Reading the interface of a minibinder against an intradiol dioxygenase domain protein

Our starting design is a helical minibinder of 63 residues, set against an intradiol ring-cleavage dioxygenase domain-containing protein from the Bacteroidota/Chlorobiota group. Every structure and binding outcome here is computed rather than measured.

Target sequence: MDRKKFLMTASLAAFSISACAHVKIEGESGKIEEGEGEAGFIGECATSSDILGPFYRANAPERSDLTFAGLKGSVVEVKGRVLGIDCITPVENAVVEIWHCNTEGEYDNDSSEYRHRGSQTTSKTGEYSFKTILPGKYLNGKLYRPAHIHFLVTSPTSQQLVSQLYFMGDPHIAKDPWASQEKARERIRPVVLEDVNGNLVVNLDIFTSPIEE

Starting design: MKTEEEMKEEIIRHLLKQLEKVIPAVATDEEVREFYRKKFEKMTFEELHEMAAEIYREWLRRQ

Modelled complex:
């Protein structure tokens, strides 16, 4: 092994070892101590985290309308507010980013169009809204993942939140390693048909956690 | 719909692309890229999902 390859391999091995050790520790026993104590205080409403998934792309364009001409799928408005540790106060200047696959379960991993990806910065109302489509399912190993929208929320005052939005009634939720978790229940949302325009709407309020010291 | 193997290949390809952002040699040195590809090929889907999160966290640390 030449010196260049050795130095690169040694550095990368330290990185890889850390990731593997982390995974092993979390999967070690059948009983995991949930630190979910009596939580009646500020932060009890905090939206739970979920996995990032393998398909995140940085630098998604700032836009609320992710649709385009010829796009297949059921158009849906995904909306809500980003709220603070008191569960009531809107969070201004939170960046809400989403990404999801198309109706065929395919992610746009390469194009400069960043299809099905976008971000918004909240104003004083904490409101966000994306016009997009309901994503399809995709095969993860031997099981389909349920339809889901990834979201990432960053603000000056809160921990970064990485999580997923799921849709009520999806038959793949029950066996999914992530959507079937108890903490995911709050993120399984109904798809509601608005009477007047026939638009599909999904509401998700996102409750931030304070930055830990 | 992609098969299990096709989906795993797509995940690995994307992870290598993200890894370039933290380890530039993955983009420029074929031996380094192949080392990581083989490593990812031995992983389960759950391990690949955890790897995605670790690569992302490392990228954040370097910002």
């Amino acid at each position: 092994m030449d010196r260049k390859k050795f130095l690169m391999t040694a550095s990368l091995a330290a990185f890889s070892i850390s990731a593997c050790a982390h995974v092993k520790i979390e999967g070690e026993s059948g009983k995991i101590e949930e630190g979910e104590g009596e939580a009646g205080f500020i932060g009890e409403c905090a939206t739970s985290s979920d996995i990032l998934g393998p398909f995140y792309r940085a630098n998604a364009p700032e836009r609320s309308d992710l649709t385009f001409a010829g796009l297949k799928g059921s158009v849906v408005e995904v909306k809500g507010r980003v709220l603070g540790i008191d569960c009531i106060t809107p969070v201004e200047n939170a960046v809400v980013e989403i990404w999801h696959c198309n109706t065929e379960g395919e992610y746009d991993n390469d194009s400069s169009e960043y299809r099905h990806r976008g971000s918004q910065t909240t104003s004083k109302t904490g409101e966000y809204s994306f016009k997009t489509i309901l994503p399809g399912k995709y095969l993860n190993g031997k099981l389909y993942r349920p339809a889901h929208i990834h979201f990432l929320v960053t603000s000056p005052t809160s921990q970064q939140l990485v999580s997923q939005l799921y849709f009520m009634g999806d038959p793949h939720i029950a066996k999914d390693p992530w959507a079937s978790q108890e903490k995911a229940r709050e993120r399984i949302r109904p798809v509601v048909l608005e009477d007047v325009n026939g638009n599909l709407v999904v509401n998700l309020d996102i409750f931030t956690s304070p930055i830990e010291e | 719909m992609k098969t299990e193997e096709e989906m795993k290949e797509e995940i690995i390809r994307h992870l290598l692309k993200q890894l370039e952002k933290v380890i530039p040699a993955v983009a420029t040195d074929e031996e380094v890229r192949e080392f990581y590809r083989k490593k990812f090929e031995k992983m389960t889907f759950e391990e690949l999902h955890e790897m995605a999160a670790e690569i992302y966290r490392e990228w954040l640390r370097r910002q």

The binder's helix 1 lies along the target's loop at P54 and F55 and reaches its N109 and D110. Helix 4 meets the same loop, along with the target's W178 and Q160, while helices 1, 3 and 4 all touch the target's N-terminal helix around L12 and F15. Every edit is made in the binder, and each step is compared with the reference, the best design so far.

We begin with M7Y/Q18Y. M7 rests on the target's F55 and Y138, while Q18 grazes target Y56. Would this variant bind more weakly or more strongly? Much more weakly, the prediction says. No reliable pose emerges, so crowding by either new ring is only a guess.

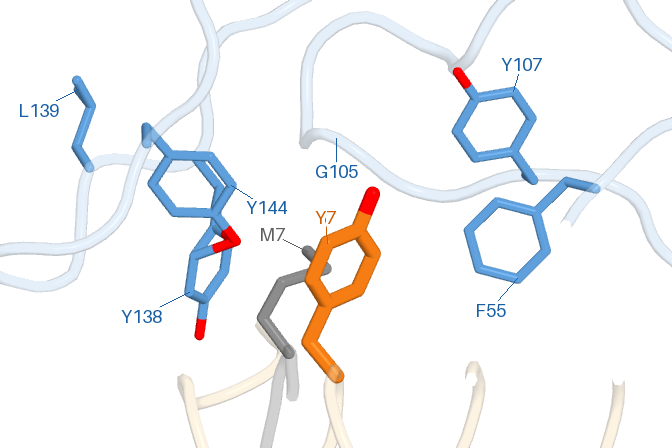
M7Y near the target's F55 and Y138, with the old side chain gray, the new one orange and target residues blue. Dashes in these pictures mark polar contacts in a single prediction; the text goes by what most predictions agree on, which may be fewer bonds.

I11 sits against the target's P54 and F55. Is I11L beneficial, detrimental or neutral? Strongly detrimental in the model, which cannot place the binder with confidence. Leucine is just as hydrophobic but branches farther from the backbone, so shape probably matters here.

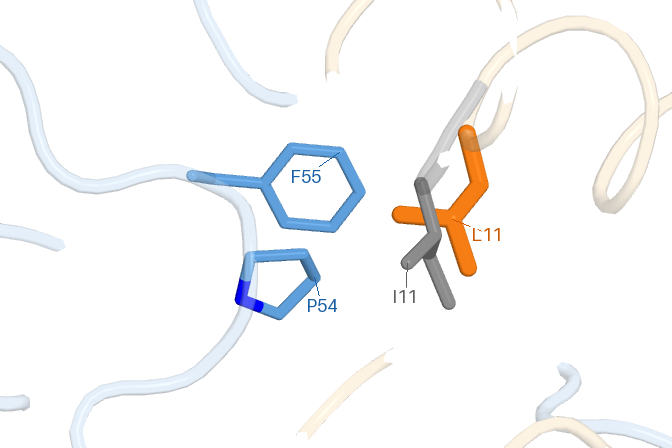
I11L beside the target's P54 and F55.

H49 touches the target's I51, P54 and W178. Can H49N be expected to help binding? No, it is predicted to hurt. Asparagine keeps only the I51 contact, the pose shifts, and binder Y36 stops packing on target L12. The smaller side chain apparently cannot span what the ring did.

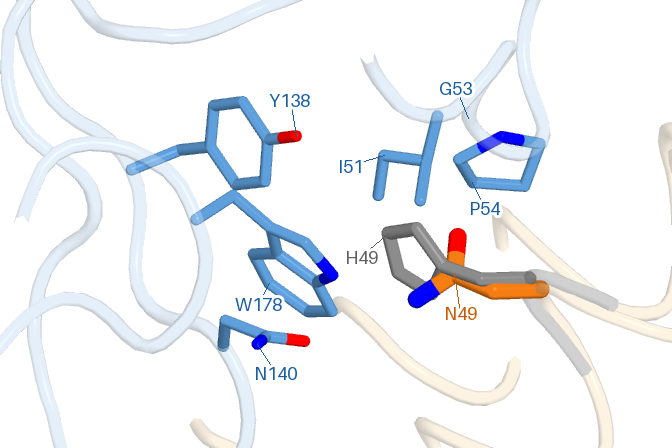
H49N among the target's I51, P54, Y138 and W178.

K17 hydrogen-bonds to the target's N109 backbone and pairs with its D110. Binder Y56 lies on the target's L52 and Y56 and bonds to its Q160. Would K17R/Y56E tighten or loosen the grip? Loosen it, by prediction, with no dependable pose. Putting a charge where a ring met hydrophobic neighbors is a plausible cost, though the two edits cannot be separated.

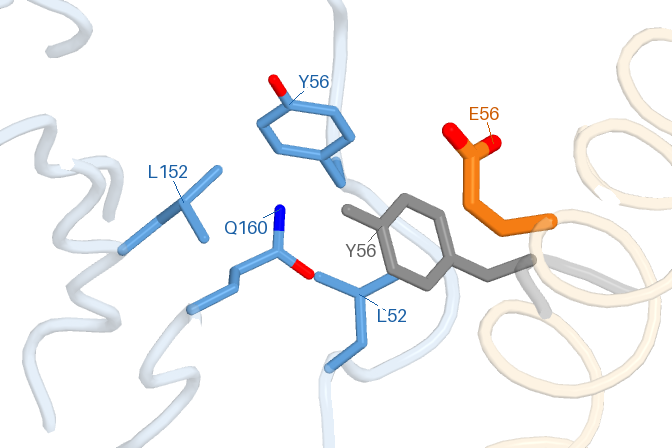
Y56E near the target's L52, Y56 and Q160.

E10 leans on target F55 and bonds to target N109, and R13 forms a salt bridge with target D110. Is E10D/R13Y likely to bind more weakly or more strongly? Far more weakly, as modelled, and the pose is uncertain. Aspartate has less reach and tyrosine has no positive charge, so either could be responsible.

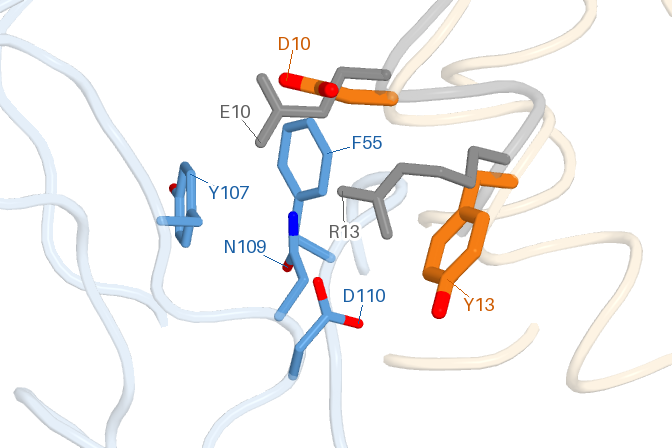
E10D/R13Y laid onto the earlier design's pose, near the target's F55, N109 and D110.

Return to binder Y56, with its ring on target L52 and its hydrogen bond to target Q160. Is Y56W a gain, a loss or neither? A predicted loss, again without a trustworthy pose. Being aromatic seems insufficient, and tyrosine's size and hydroxyl may both count.

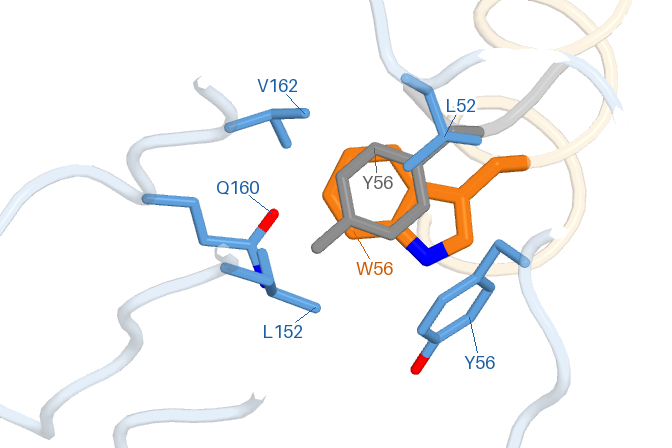
Y56W near the target's L52, Y56, Q160 and V162.

Now take M7R/H14N. M7 lies on the target's F55 and Y138, while H14 touches its F55, R57 and N109 and bonds to its Y56 backbone. Should we expect this pair to help? Yes, predicted binding improves, and this becomes the reference. R7 keeps the Y138 contact and bonds to the target's G105 backbone, and N14 bonds to the target's P54 backbone and N109. The pose shifts, letting Q18 bond to the backbone of target P54 and H49 to target Y138. The new hydrogen bonds may outweigh the lost salt bridges to target D110, but neither edit can claim the credit alone.

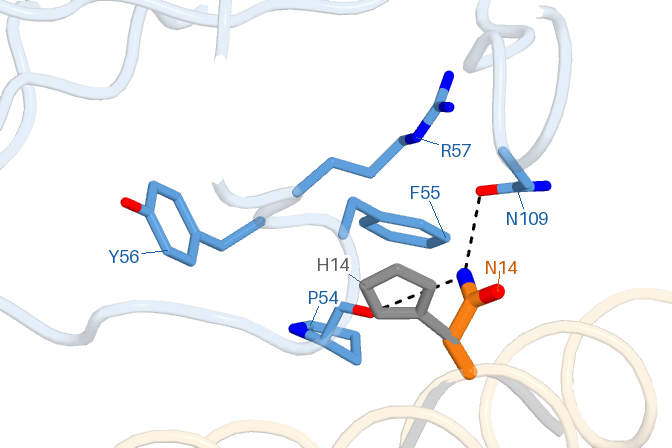
H14N beside the target's P54, F55, Y56, R57 and N109.

In this new reference, E10 touches the target's F55 and N109 and bonds to the latter. Does E10L tighten or loosen the hold? The model says it loosens. Leucine finds no lasting contact, R7 drifts toward the target's L139 and G141, and N14 loses its bond to target P54. Glutamate's reach and polar tip probably steady its neighbors too.

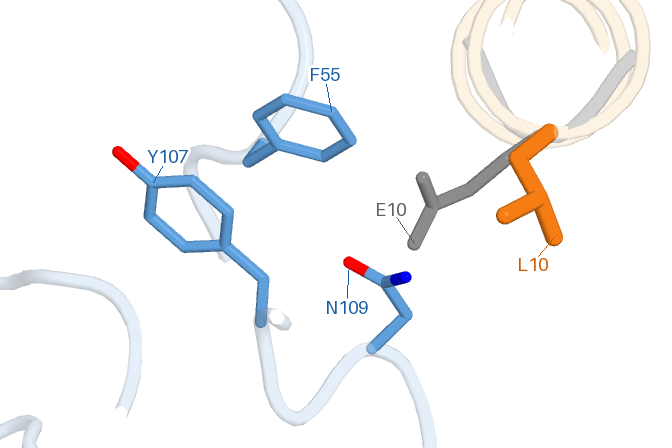
E10L near the target's F55, Y107 and N109.

E47 has no lasting target contact, and A52 sits against target G53. Would E47R/A52L bind more weakly or more strongly? Much more weakly, we predict. R47 only brushes target L12. The new leucine touches the target's L52, G53, P54 and Y56, but the pose shifts and both N14 and Q18 lose their bonds to the P54 backbone. Its bulk may be prying helix 1 off the loop.

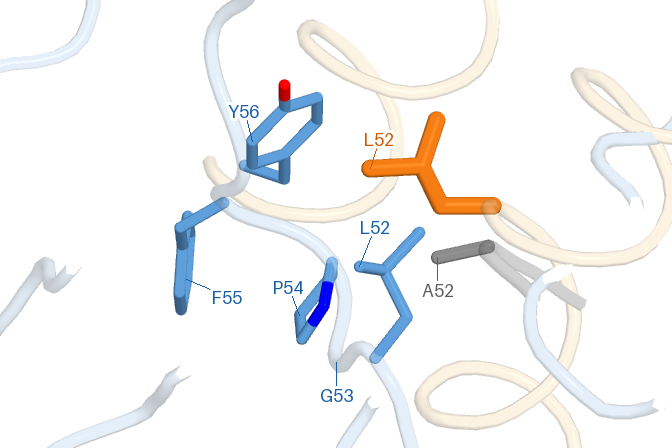
A52L against the target's loop from L52 to Y56.

L15 rests on target P54, and A52 still faces target G53. Is L15F/A52Q beneficial, detrimental or neutral? Very detrimental, by computation. Binder F15 keeps the P54 contact, and Q52 bonds to the backbone of the target's F55 and Y56, yet the pose moves and Q18 loses its bond to target P54. Both enlargements at position 52 came with a second edit, but together they suggest that there is little room.

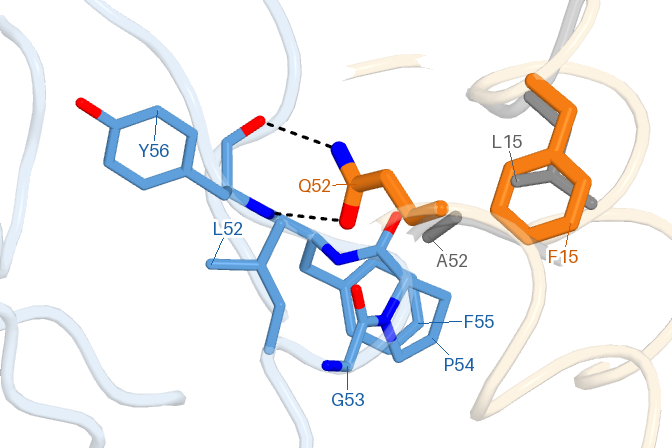
L15F/A52Q against the target's L52, G53, P54, F55 and Y56.

E46 touches the target's P177 and W178, and M51 touches its F15. Can E46Q/M51F be regarded as helpful? Yes, it is predicted to bind better, and it becomes the reference. Both positions keep their partners. E50 now packs on target W178 and K17 bonds to the target's N109 backbone, while I55 leaves target F15. A neutral amide and a ring-to-ring contact may suit these nonpolar surfaces, though we cannot divide the gain between them.

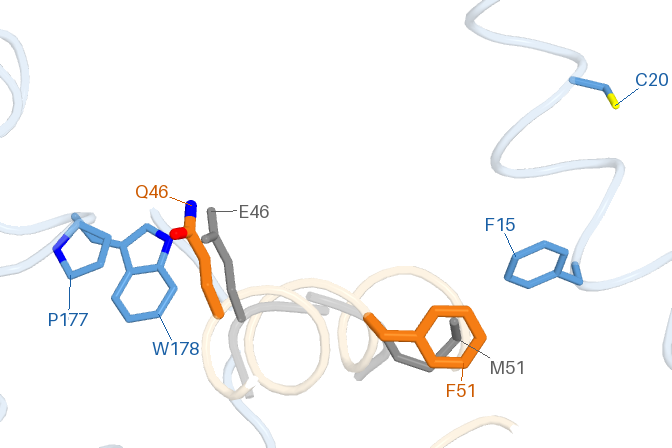
E46Q/M51F with the target's F15, P177 and W178.

E4 lies against target G141. R7 bonds to the target's G105 backbone, pairs with its E106 and rests on its Y138. Would E4Y/R7I tighten or loosen the grip? Loosen it greatly, in the prediction, leaving no credible pose. Isoleucine cannot make arginine's polar contacts, a likely cost, although Y4 may contribute.

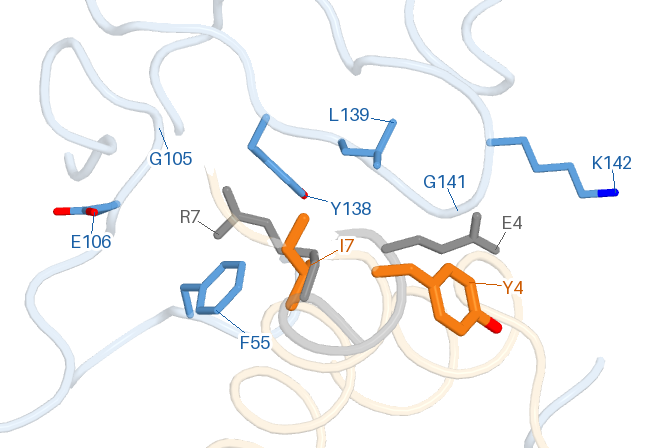
E4Y/R7I near the target's G105, E106, Y138 and G141.

Consider E4R/F35M, where E4 meets target G141 and F35 meets target M8. Weaker or stronger? Weaker, as computed. R4 still touches G141, but M35 has no stable partner, and K2 and R7 both lose salt bridges to target E106. Either the charge reversal or the missing ring could explain the decline.

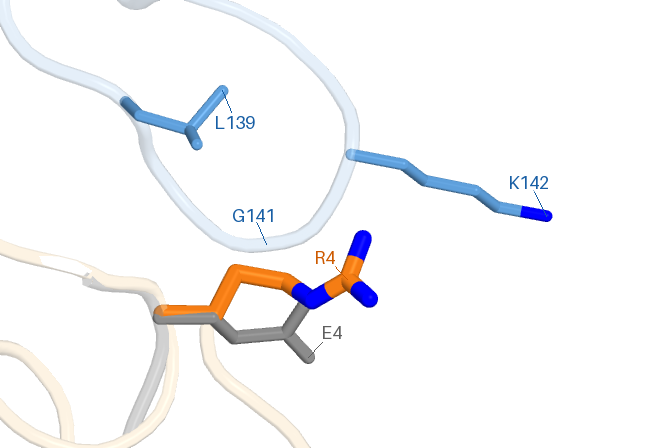
E4R near the target's L139, G141 and K142, with the old binder laid onto the new pose.

K21 only skims target A58. Is K21M a gain, a loss or neither? A predicted loss. Methionine makes no persistent contact, and K17 loses its bond to the target's N109 backbone. The contacts do not really explain why so peripheral an edit matters.

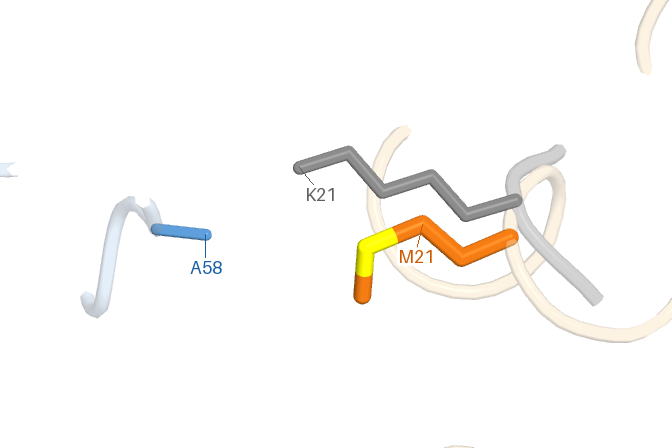
K21M near the target's A58.

H49 touches the target's I51, P54 and W178 and now bonds to its Y138, while R61 has no regular partner. Can H49F/R61V be expected to help? No, modelled binding is far worse. Phenylalanine adds contacts with the target's G53 and N140 but cannot bond to Y138, and E50 loses hold of target W178. V61 stays clear of the target. Taken with H49N, this suggests that position 49 needs both a ring and polarity, although R61V is not cleared of blame.

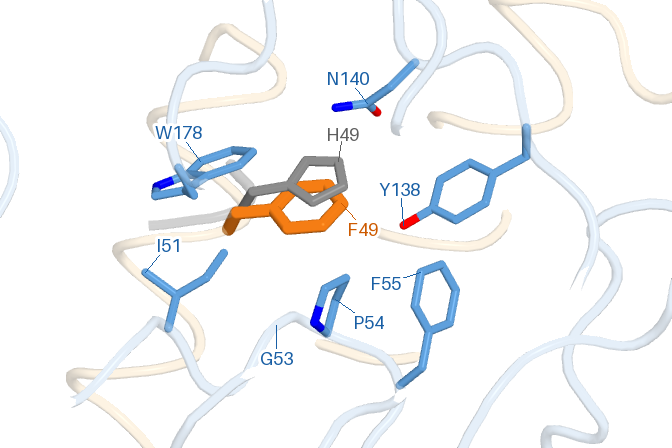
H49F among the target's I51, G53, P54, Y138, N140 and W178.

A53 makes only glancing contact with target L52. Does A53S tighten or loosen the hold? It is predicted to tighten it, and it becomes the reference. Serine bonds to the target's L52 backbone. Elsewhere D29 pairs with target K4, V32 meets target M8 and binder Y56 meets target V162, although a few contacts fade, including K17's bond to target N109. The hydroxyl probably satisfies a backbone group while adding little bulk.

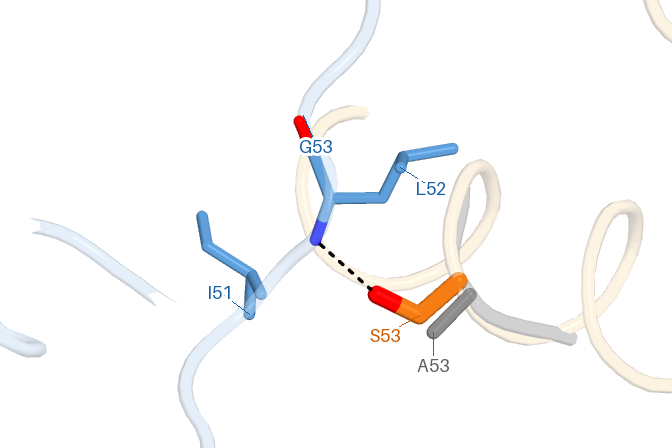
A53S beside the target's I51, L52 and G53.

I11 still sits on the target's P54 and F55, and Y36 bonds to the target's L7 backbone and touches its L12. Would I11K/Y36F bind more weakly or more strongly? Far more weakly, by prediction, with no convincing pose. Lysine brings charge to a nonpolar patch and phenylalanine lacks the bonding hydroxyl, so either may be costly.

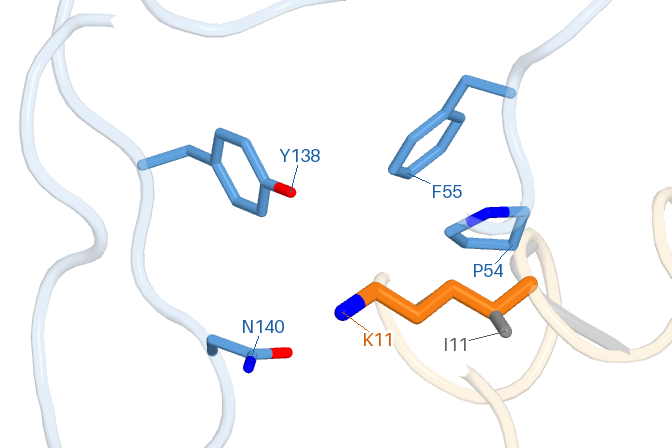
I11K laid onto the earlier design's pose, near the target's P54 and F55.

The best design overall therefore carries M7R/H14N/E46Q/M51F/A53S. It is predicted to bind far better than the starting design, and its interface is modelled with confidence.

Final design: MKTEEERKEEIIRNLLKQLEKVIPAVATDEEVREFYRKKFEKMTFQELHEFASEIYREWLRRQ

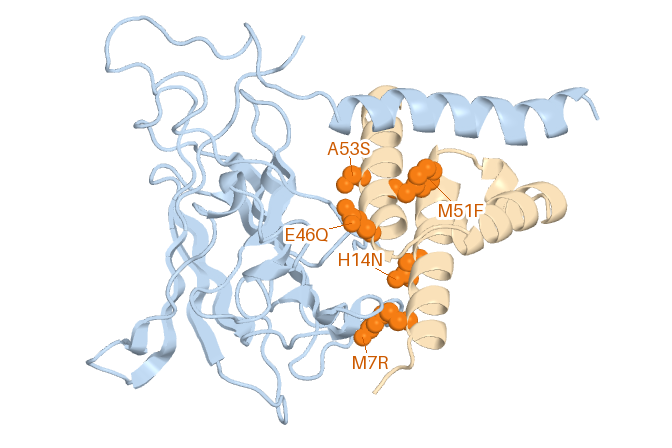
The final complex, with the target pale blue, the binder pale orange and side chains that differ from the start as orange spheres.

So what does this target want? The predictions favor a close fit to its loop from I51 to F55, with isoleucine at binder position 11, a small residue at 52, and hydrogen bonds to the loop's backbone from N14, Q18 and S53. Around that center, they favor glutamate at 10 for target N109, histidine at 49 for the target's Y138 and W178, and tyrosine at 56 for its L52 and Q160. With evidence only from paired edits, they also favor arginine at 7 for the target's G105 and E106, glutamine at 46 beside its W178, and aromatic residues at 35, 36 and 51 along its N-terminal helix.

The predictions argue against bulk at 52, reshaping or charging position 11, and trading polar anchors for purely hydrophobic side chains. Above all, added contacts at one position are not expected to pay when they cost the hydrogen bonds around it.